Designing a minibinder against a DUF503 protein

The target is a DUF503 domain-containing protein from a candidate division Zixibacteria bacterium, possibly just one domain of it: MIIGLLQVELFLPSVRSLKHKRQIIKSIVTRVRNKFNVSISETGNNDLWQRASISACIVTNESKYANQVMEKVVAEIERNLDGQVLDINTSIL

The starting design is a 91-residue minibinder: MVTAEEIAKAIAALFDISSPSRQKNLLGFVKKYAGEDGKLSSEGLESLLEIYEEYAEEDSPNFSPEQNAKKKKRAEKAVKFLKKVLKKQSQ

The target's site spans a sheet bearing Gln7, Glu9, Phe11 and Leu86 through Asn89, a helix bearing Glu78, and nearby loops. Nothing here is measured: both structures and outcomes come from computer predictions. Each candidate makes substitutions in the working design, the best binder so far, and is compared with it.

1. What does Asn25Glu/Gln67Glu do, given that the binder's Asn25 hydrogen-bonds to target Glu78, and Gln67 to target Gln7? Computed binding goes down sharply, and no reliable complex emerges. Adding negative charge beside an acidic site is a plausible cause, though either substitution could be responsible.

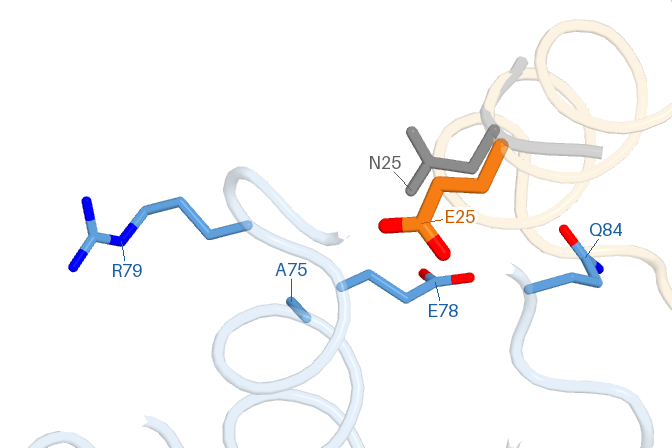
Asn25Glu overlaid on the earlier pose near Glu78 and Gln84, with the old side chain gray, the new one orange and target residues blue. Throughout, dashed lines are the polar contacts of just the one model drawn; a bond that most other predictions lack is treated as absent in the text.

2. How does Phe15Val/Phe29Met/Tyr55Arg fare? Phe15 rests on target Asp87, Phe29 on target Phe11 and Gln84, and Tyr55 lies across target Glu9, Arg51, Leu86 and Asp87, hydrogen-bonding to the last. The candidate scores far below the working design, its placement uncertain. Losing these aromatic rings together may remove too much packing surface.

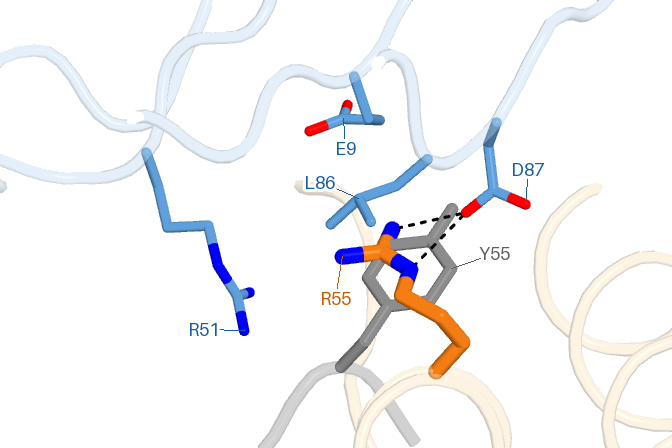
Tyr55Arg with target Glu9, Arg51, Leu86 and Asp87.

3. What about Pro61Ala/Gln67Asn/Arg74Gln? Pro61 grazes target Asn45, Gln67 bonds to target Gln7, and Arg74 forms a salt bridge with target Asp87. Computed binding drops steeply, leaving no trustworthy pose. Glutamine cannot replace the charge at 74, but the shorter side chain at 67 or a looser loop could also matter.

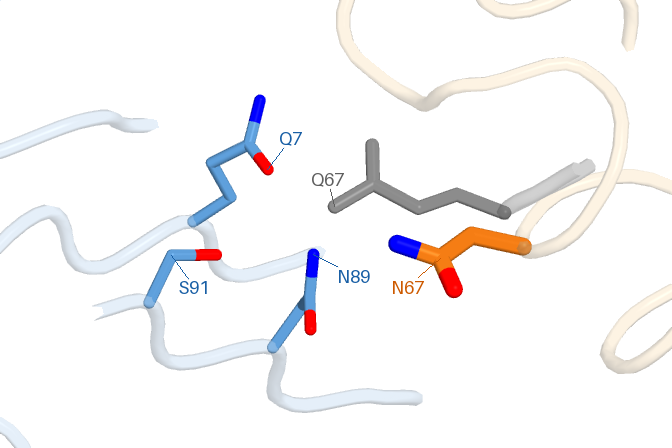
Gln67Asn with target Gln7, Asn89 and Ser91.

4. Where does Glu58Lys/Phe63Asp lead? Glu58 pairs with target Arg51 while sitting near the like-charged Glu9, and Phe63 covers target Gln7, Glu9 and Asn89. The result scores far lower and has no dependable placement. Aspartate probably suits the patch by Glu9 poorly, and lysine may repel Arg51.

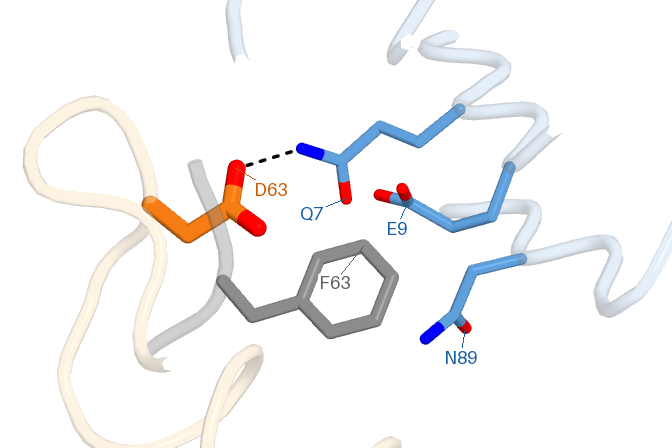
Phe63Asp with target Gln7, Glu9 and Asn89.

5. What happens with Gln67Arg/Arg74Lys, which replaces the partners of target Gln7 and Asp87? Computed binding goes down. Lys74 keeps the salt bridge, while Arg67 leaves Gln7 to pair with Asp87 too, bonding to target Asn89 and the Ile88 backbone. These plausible contacts do not explain the decline.

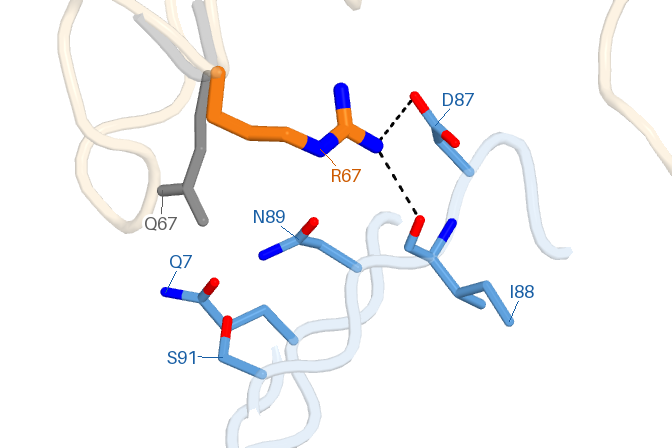
Gln67Arg with target Gln7, Asp87, Ile88 and Asn89.

6. How does Phe15Leu/Arg22Asn compare, when the old side chains lie against target Asp87 and Ile88, respectively? It scores far below the working design, and the prediction cannot place it with confidence. Both replacements are smaller and may fall short of the target's strand.

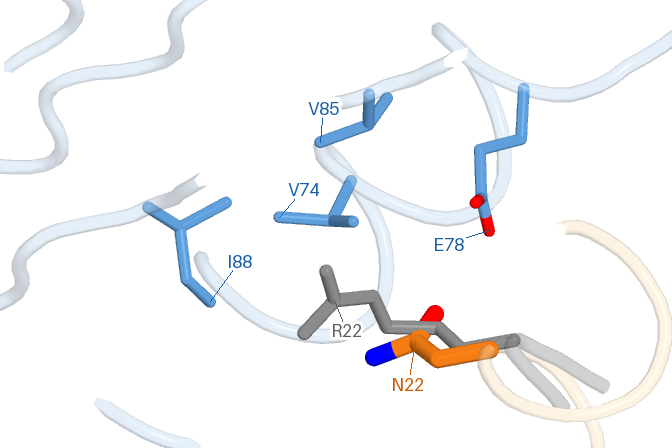
Arg22Asn overlaid on the earlier pose near target Val74, Glu78 and Ile88.

7. What does Asn62Ser do in the binder's loop? Asn62 packs against target Thr43, hydrogen-bonds to its side chain and backbone, and uses its own backbone to bond with target Gln7. Computed binding goes up, and this becomes the working design. Serine retains those bonds without the packing, so a smaller polar residue may simply fit more comfortably.

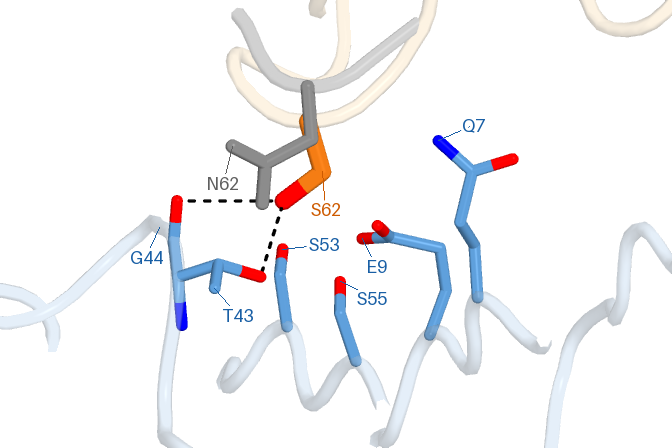
Asn62Ser with target Gln7, Thr43 and Gly44.

8. What follows from Phe15Asp/Arg22Tyr/Asn25His? Phe15 touches target Asp87, Arg22 lies on target Val74 and Ile88, and Asn25 bonds to target Glu78. Computed binding falls a long way, with no convincing complex. Asp15 would face another acid, and the new rings may crowd the interface.

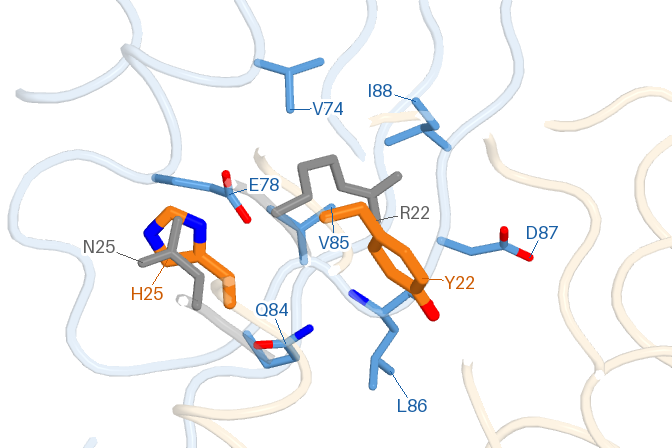
Arg22Tyr and Asn25His overlaid on the earlier pose near target Val74, Glu78 and Ile88.

9. Does Ser21Arg/Glu54Asp matter, when Ser21 only brushes target Glu78 and Glu54 only brushes target Arg51? It scores above the working design, and both substitutions carry forward. Arg21 reaches the target's helix, resting on Ala75 and forming a salt bridge with Glu78, while Asp54 stays peripheral. The added reach may help, but neither change is tested alone here.

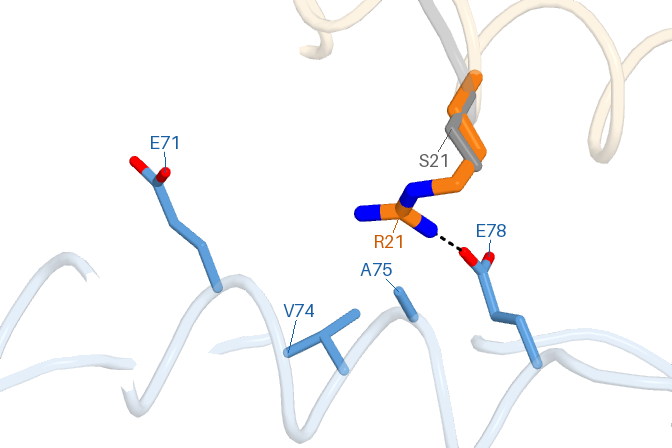
Ser21Arg with target Glu71, Val74, Ala75 and Glu78.

10. What does Ser47Glu do at a position with no lasting target contact? Computed binding holds about level, and Ser47 stays. Glutamate finds no partner either, so the position is probably too remote to matter.

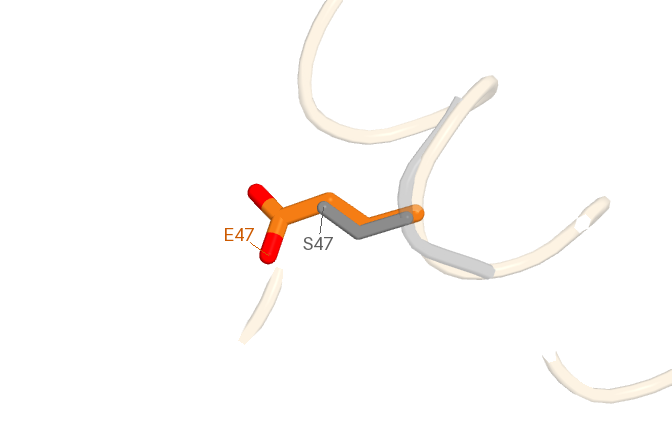
Ser47Glu, with no target residue near enough to draw.

11. How about Asn25Asp, at the residue that packs against and hydrogen-bonds to target Glu78? The candidate scores below the working design. Asp25 still touches Glu78, but the hydrogen bond gives way to neighboring negative charges. Repulsion likely outweighs a new salt bridge from the binder's Arg22 to Glu78.

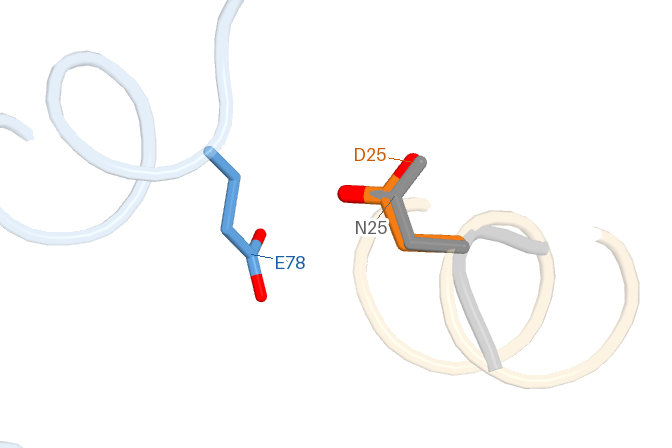
Asn25Asp with target Glu78.

12. What comes of Arg21Lys/Arg22Met/Phe63Met? Arg21 engages target Ala75 and Glu78, Arg22 target Ile88, and Phe63 target Gln7, Glu9 and Asn89. Computed binding goes down heavily. Lys21 moves to target Glu71, Met22 spreads over target Met70, Glu71, Ile88 and Thr90, and Met63 hardly reaches Gln7. The binder seems to shift, losing its Lys32 salt bridge to target Asp82 and loop bonds to Gln7 and Glu9.

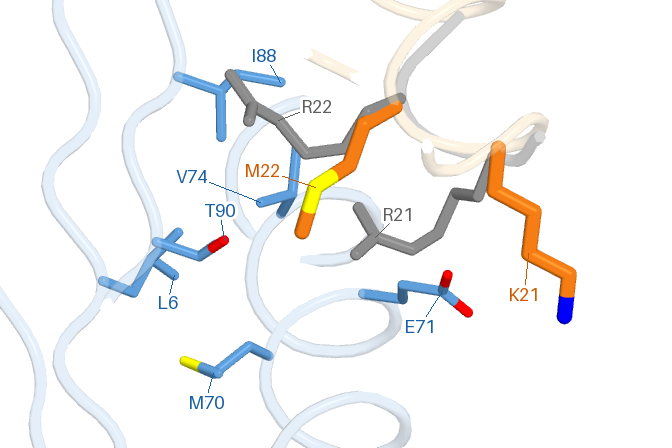
Arg22Met and Arg21Lys near target Met70, Glu71 and Ile88, with the old binder overlaid on the new pose.

13. How does Arg22Lys/Ser62Lys/Gln67Tyr fare? Arg22 rests on target Ile88, Ser62 bonds to target Gln7 and Thr43, and Gln67 also bonds to Gln7. It scores far lower, without a credible pose. Bulkier residues at 62 and 67 may crowd the sheet, though Lys22 could share the blame.

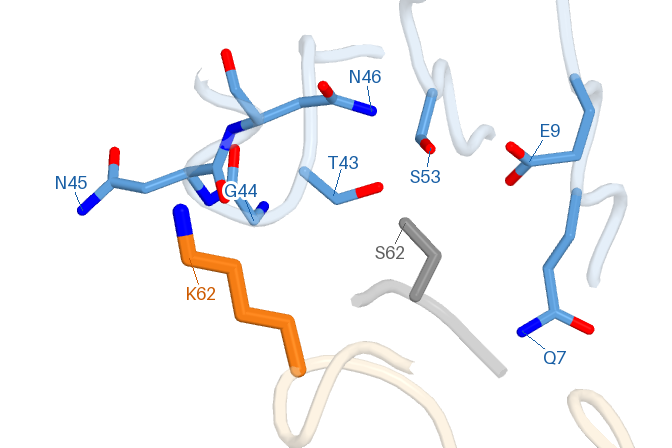
Ser62Lys overlaid on the earlier pose near target Gln7, Glu9 and Thr43.

14. What does Asn25Lys/Tyr55Leu do? Asn25 bonds to target Glu78, and Tyr55 spans target Glu9, Arg51, Leu86 and Asp87. Computed binding is essentially unchanged, and the pair is not kept. Lys25 lies along Glu78 and bonds to the target backbone at Leu81 and Gly83, while Leu55 touches only Leu86. Elsewhere, binder Arg22, Ile51 and Lys71 gain contacts as Tyr52 and Ser62 lose some, perhaps evening things out.

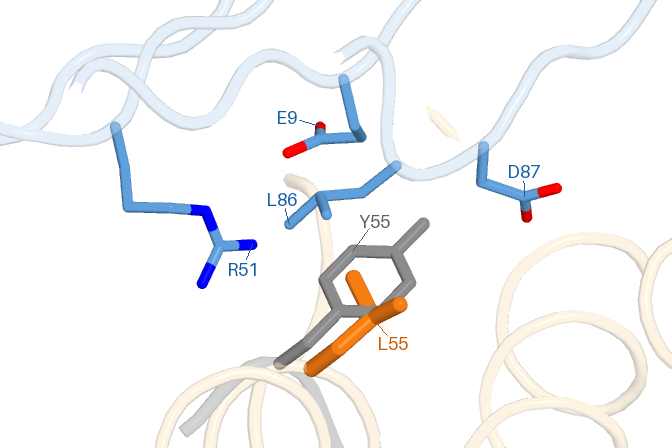
Tyr55Leu with target Glu9, Arg51, Leu86 and Asp87.

15. What about Ser60Lys/Gln67Tyr, replacing hydrogen-bond partners of target Glu9 and Gln7, respectively? Computed binding declines. Lys60 only skims target Asn45 and Ser53, while Tyr67 bonds to Glu9 and leans on target Asn89. Binder Pro61 loses target Gly44 and Ser62 loses its bond to Gln7, suggesting that the larger side chains unseat the loop.

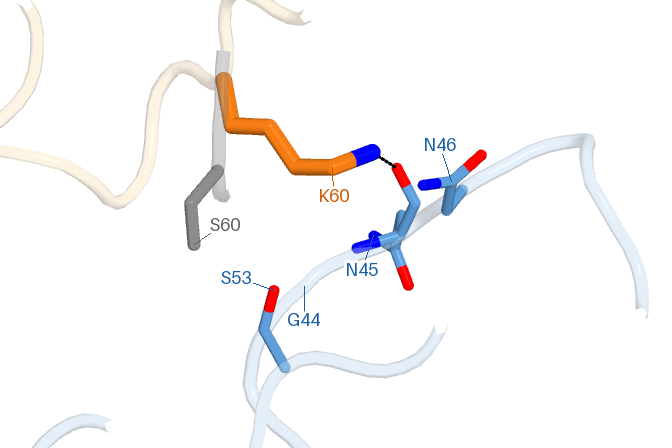
Ser60Lys near target Gly44, Asn45 and Ser53, with the old binder overlaid on the new pose.

16. Where does Leu14Ala/Tyr55Leu/Phe63Tyr land? Leu14 has no stable target contact, Tyr55 hydrogen-bonds to target Asp87 amid broad packing, and Phe63 covers target Gln7, Glu9 and Asn89. It scores above the working design and replaces it. Ala14 stays out of contact, Leu55 meets target Leu86, and Tyr63 packs on Gln7 and Asn89 while bonding to Asp87. Binder Arg22, Ile51 and Lys71 gain target Glu78, Leu86 and Asp87, respectively, though Ser62 releases target Thr43. Tyr63 may usefully take over Tyr55's hydrogen bond, but its effect is not isolated.

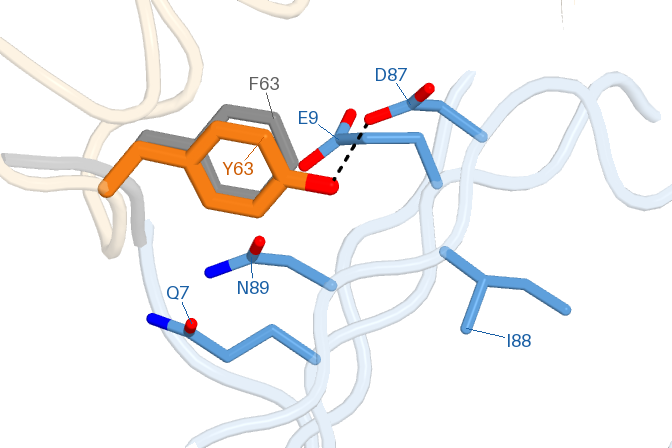
Phe63Tyr with target Gln7, Glu9, Asp87 and Asn89.

17. What does Arg21Ile do, given arginine's contact with target Ala75 and salt bridge to target Glu78? The two designs score about alike, so Arg21 remains. Isoleucine makes no lasting contact, while binder Asn25 regains packing against Glu78. The bridge looks dispensable here, perhaps because Arg22 now also pairs with Glu78.

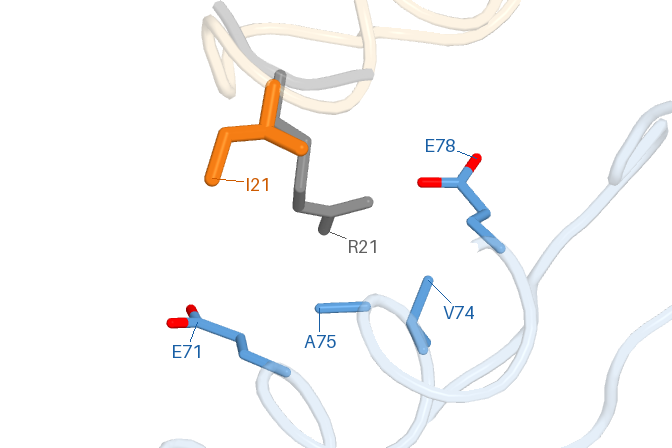
Arg21Ile with target Glu71, Val74, Ala75 and Glu78.

18. How does Tyr52Val/Arg74Asn compare, when Tyr52 sits on target Leu86 and Arg74 pairs with target Asp87? Computed binding plunges. Neither shorter residue keeps hold of the target, and binder Phe15 and Arg22 lose their links to Asp87 and Glu78. Giving up hydrophobic cover and a charge pair together probably loosens the interface.

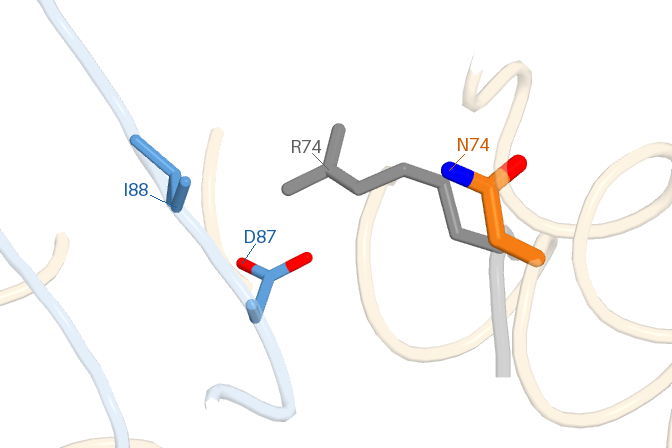
Arg74Asn with target Asp87 and Ile88.

19. What happens with Phe29Leu, where the ring packs against target Phe11 and Gln84? The candidate scores below the working design. Leucine touches the same residues, so the contacts alone offer no explanation, though an aromatic ring may fit Phe11 more closely.

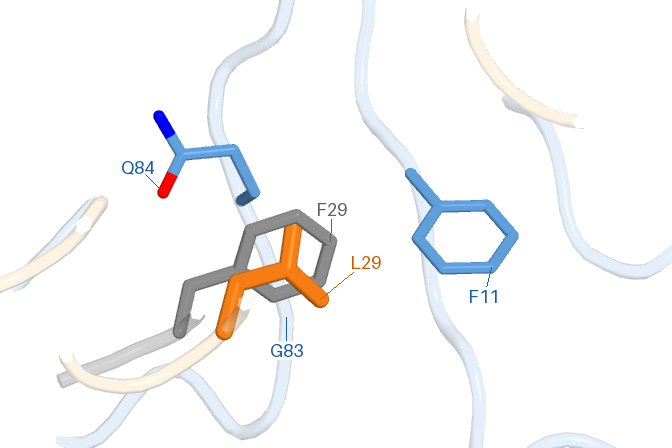
Phe29Leu with target Phe11, Gly83 and Gln84.

The best design overall is candidate 16, carrying Leu14Ala/Ser21Arg/Glu54Asp/Tyr55Leu/Asn62Ser/Phe63Tyr. It has a confidently predicted interface and scores far above the start: MVTAEEIAKAIAAAFDISSPRRQKNLLGFVKKYAGEDGKLSSEGLESLLEIYEDLAEEDSPSYSPEQNAKKKKRAEKAVKFLKKVLKKQSQ

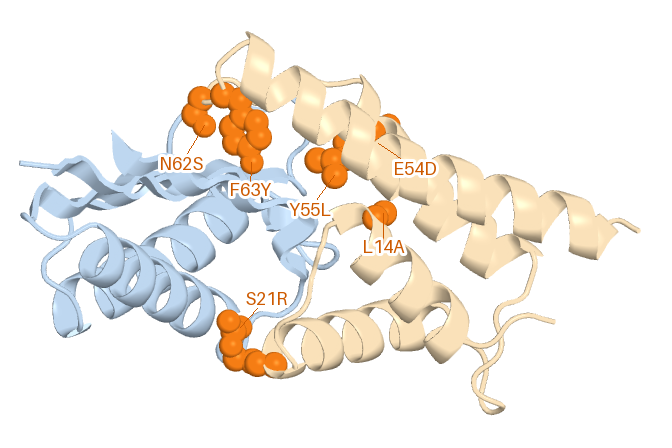
The final complex, with the target pale blue, the binder pale orange and side chains that differ from the start as orange spheres.

The predictions favor hydrophobic cover for the target's Phe11 and Leu86, supplied by binder Phe29, Ile51, Tyr52 and Leu55, with phenylalanine preferred over leucine at 29. Around this patch, the target's acids meet positive side chains: Arg74 at Asp87, Arg22 at Glu78 and Lys32 at Asp82. Phe15 also rests on Asp87, and neutral Asn25 bonds to Glu78. Across the target's Gln7, Glu9 and Asn89, the favored arrangement is small serines at binder positions 60 and 62, an aromatic ring at 63 and glutamine at 67.

The clearest thing to avoid is an acid at binder position 25. Evidence from combined substitutions also argues against acids at 15 and 63, bulky residues at 60, 62 and 67, and trimming 52 and 74 together. Binder positions 21 and 47 appear more forgiving.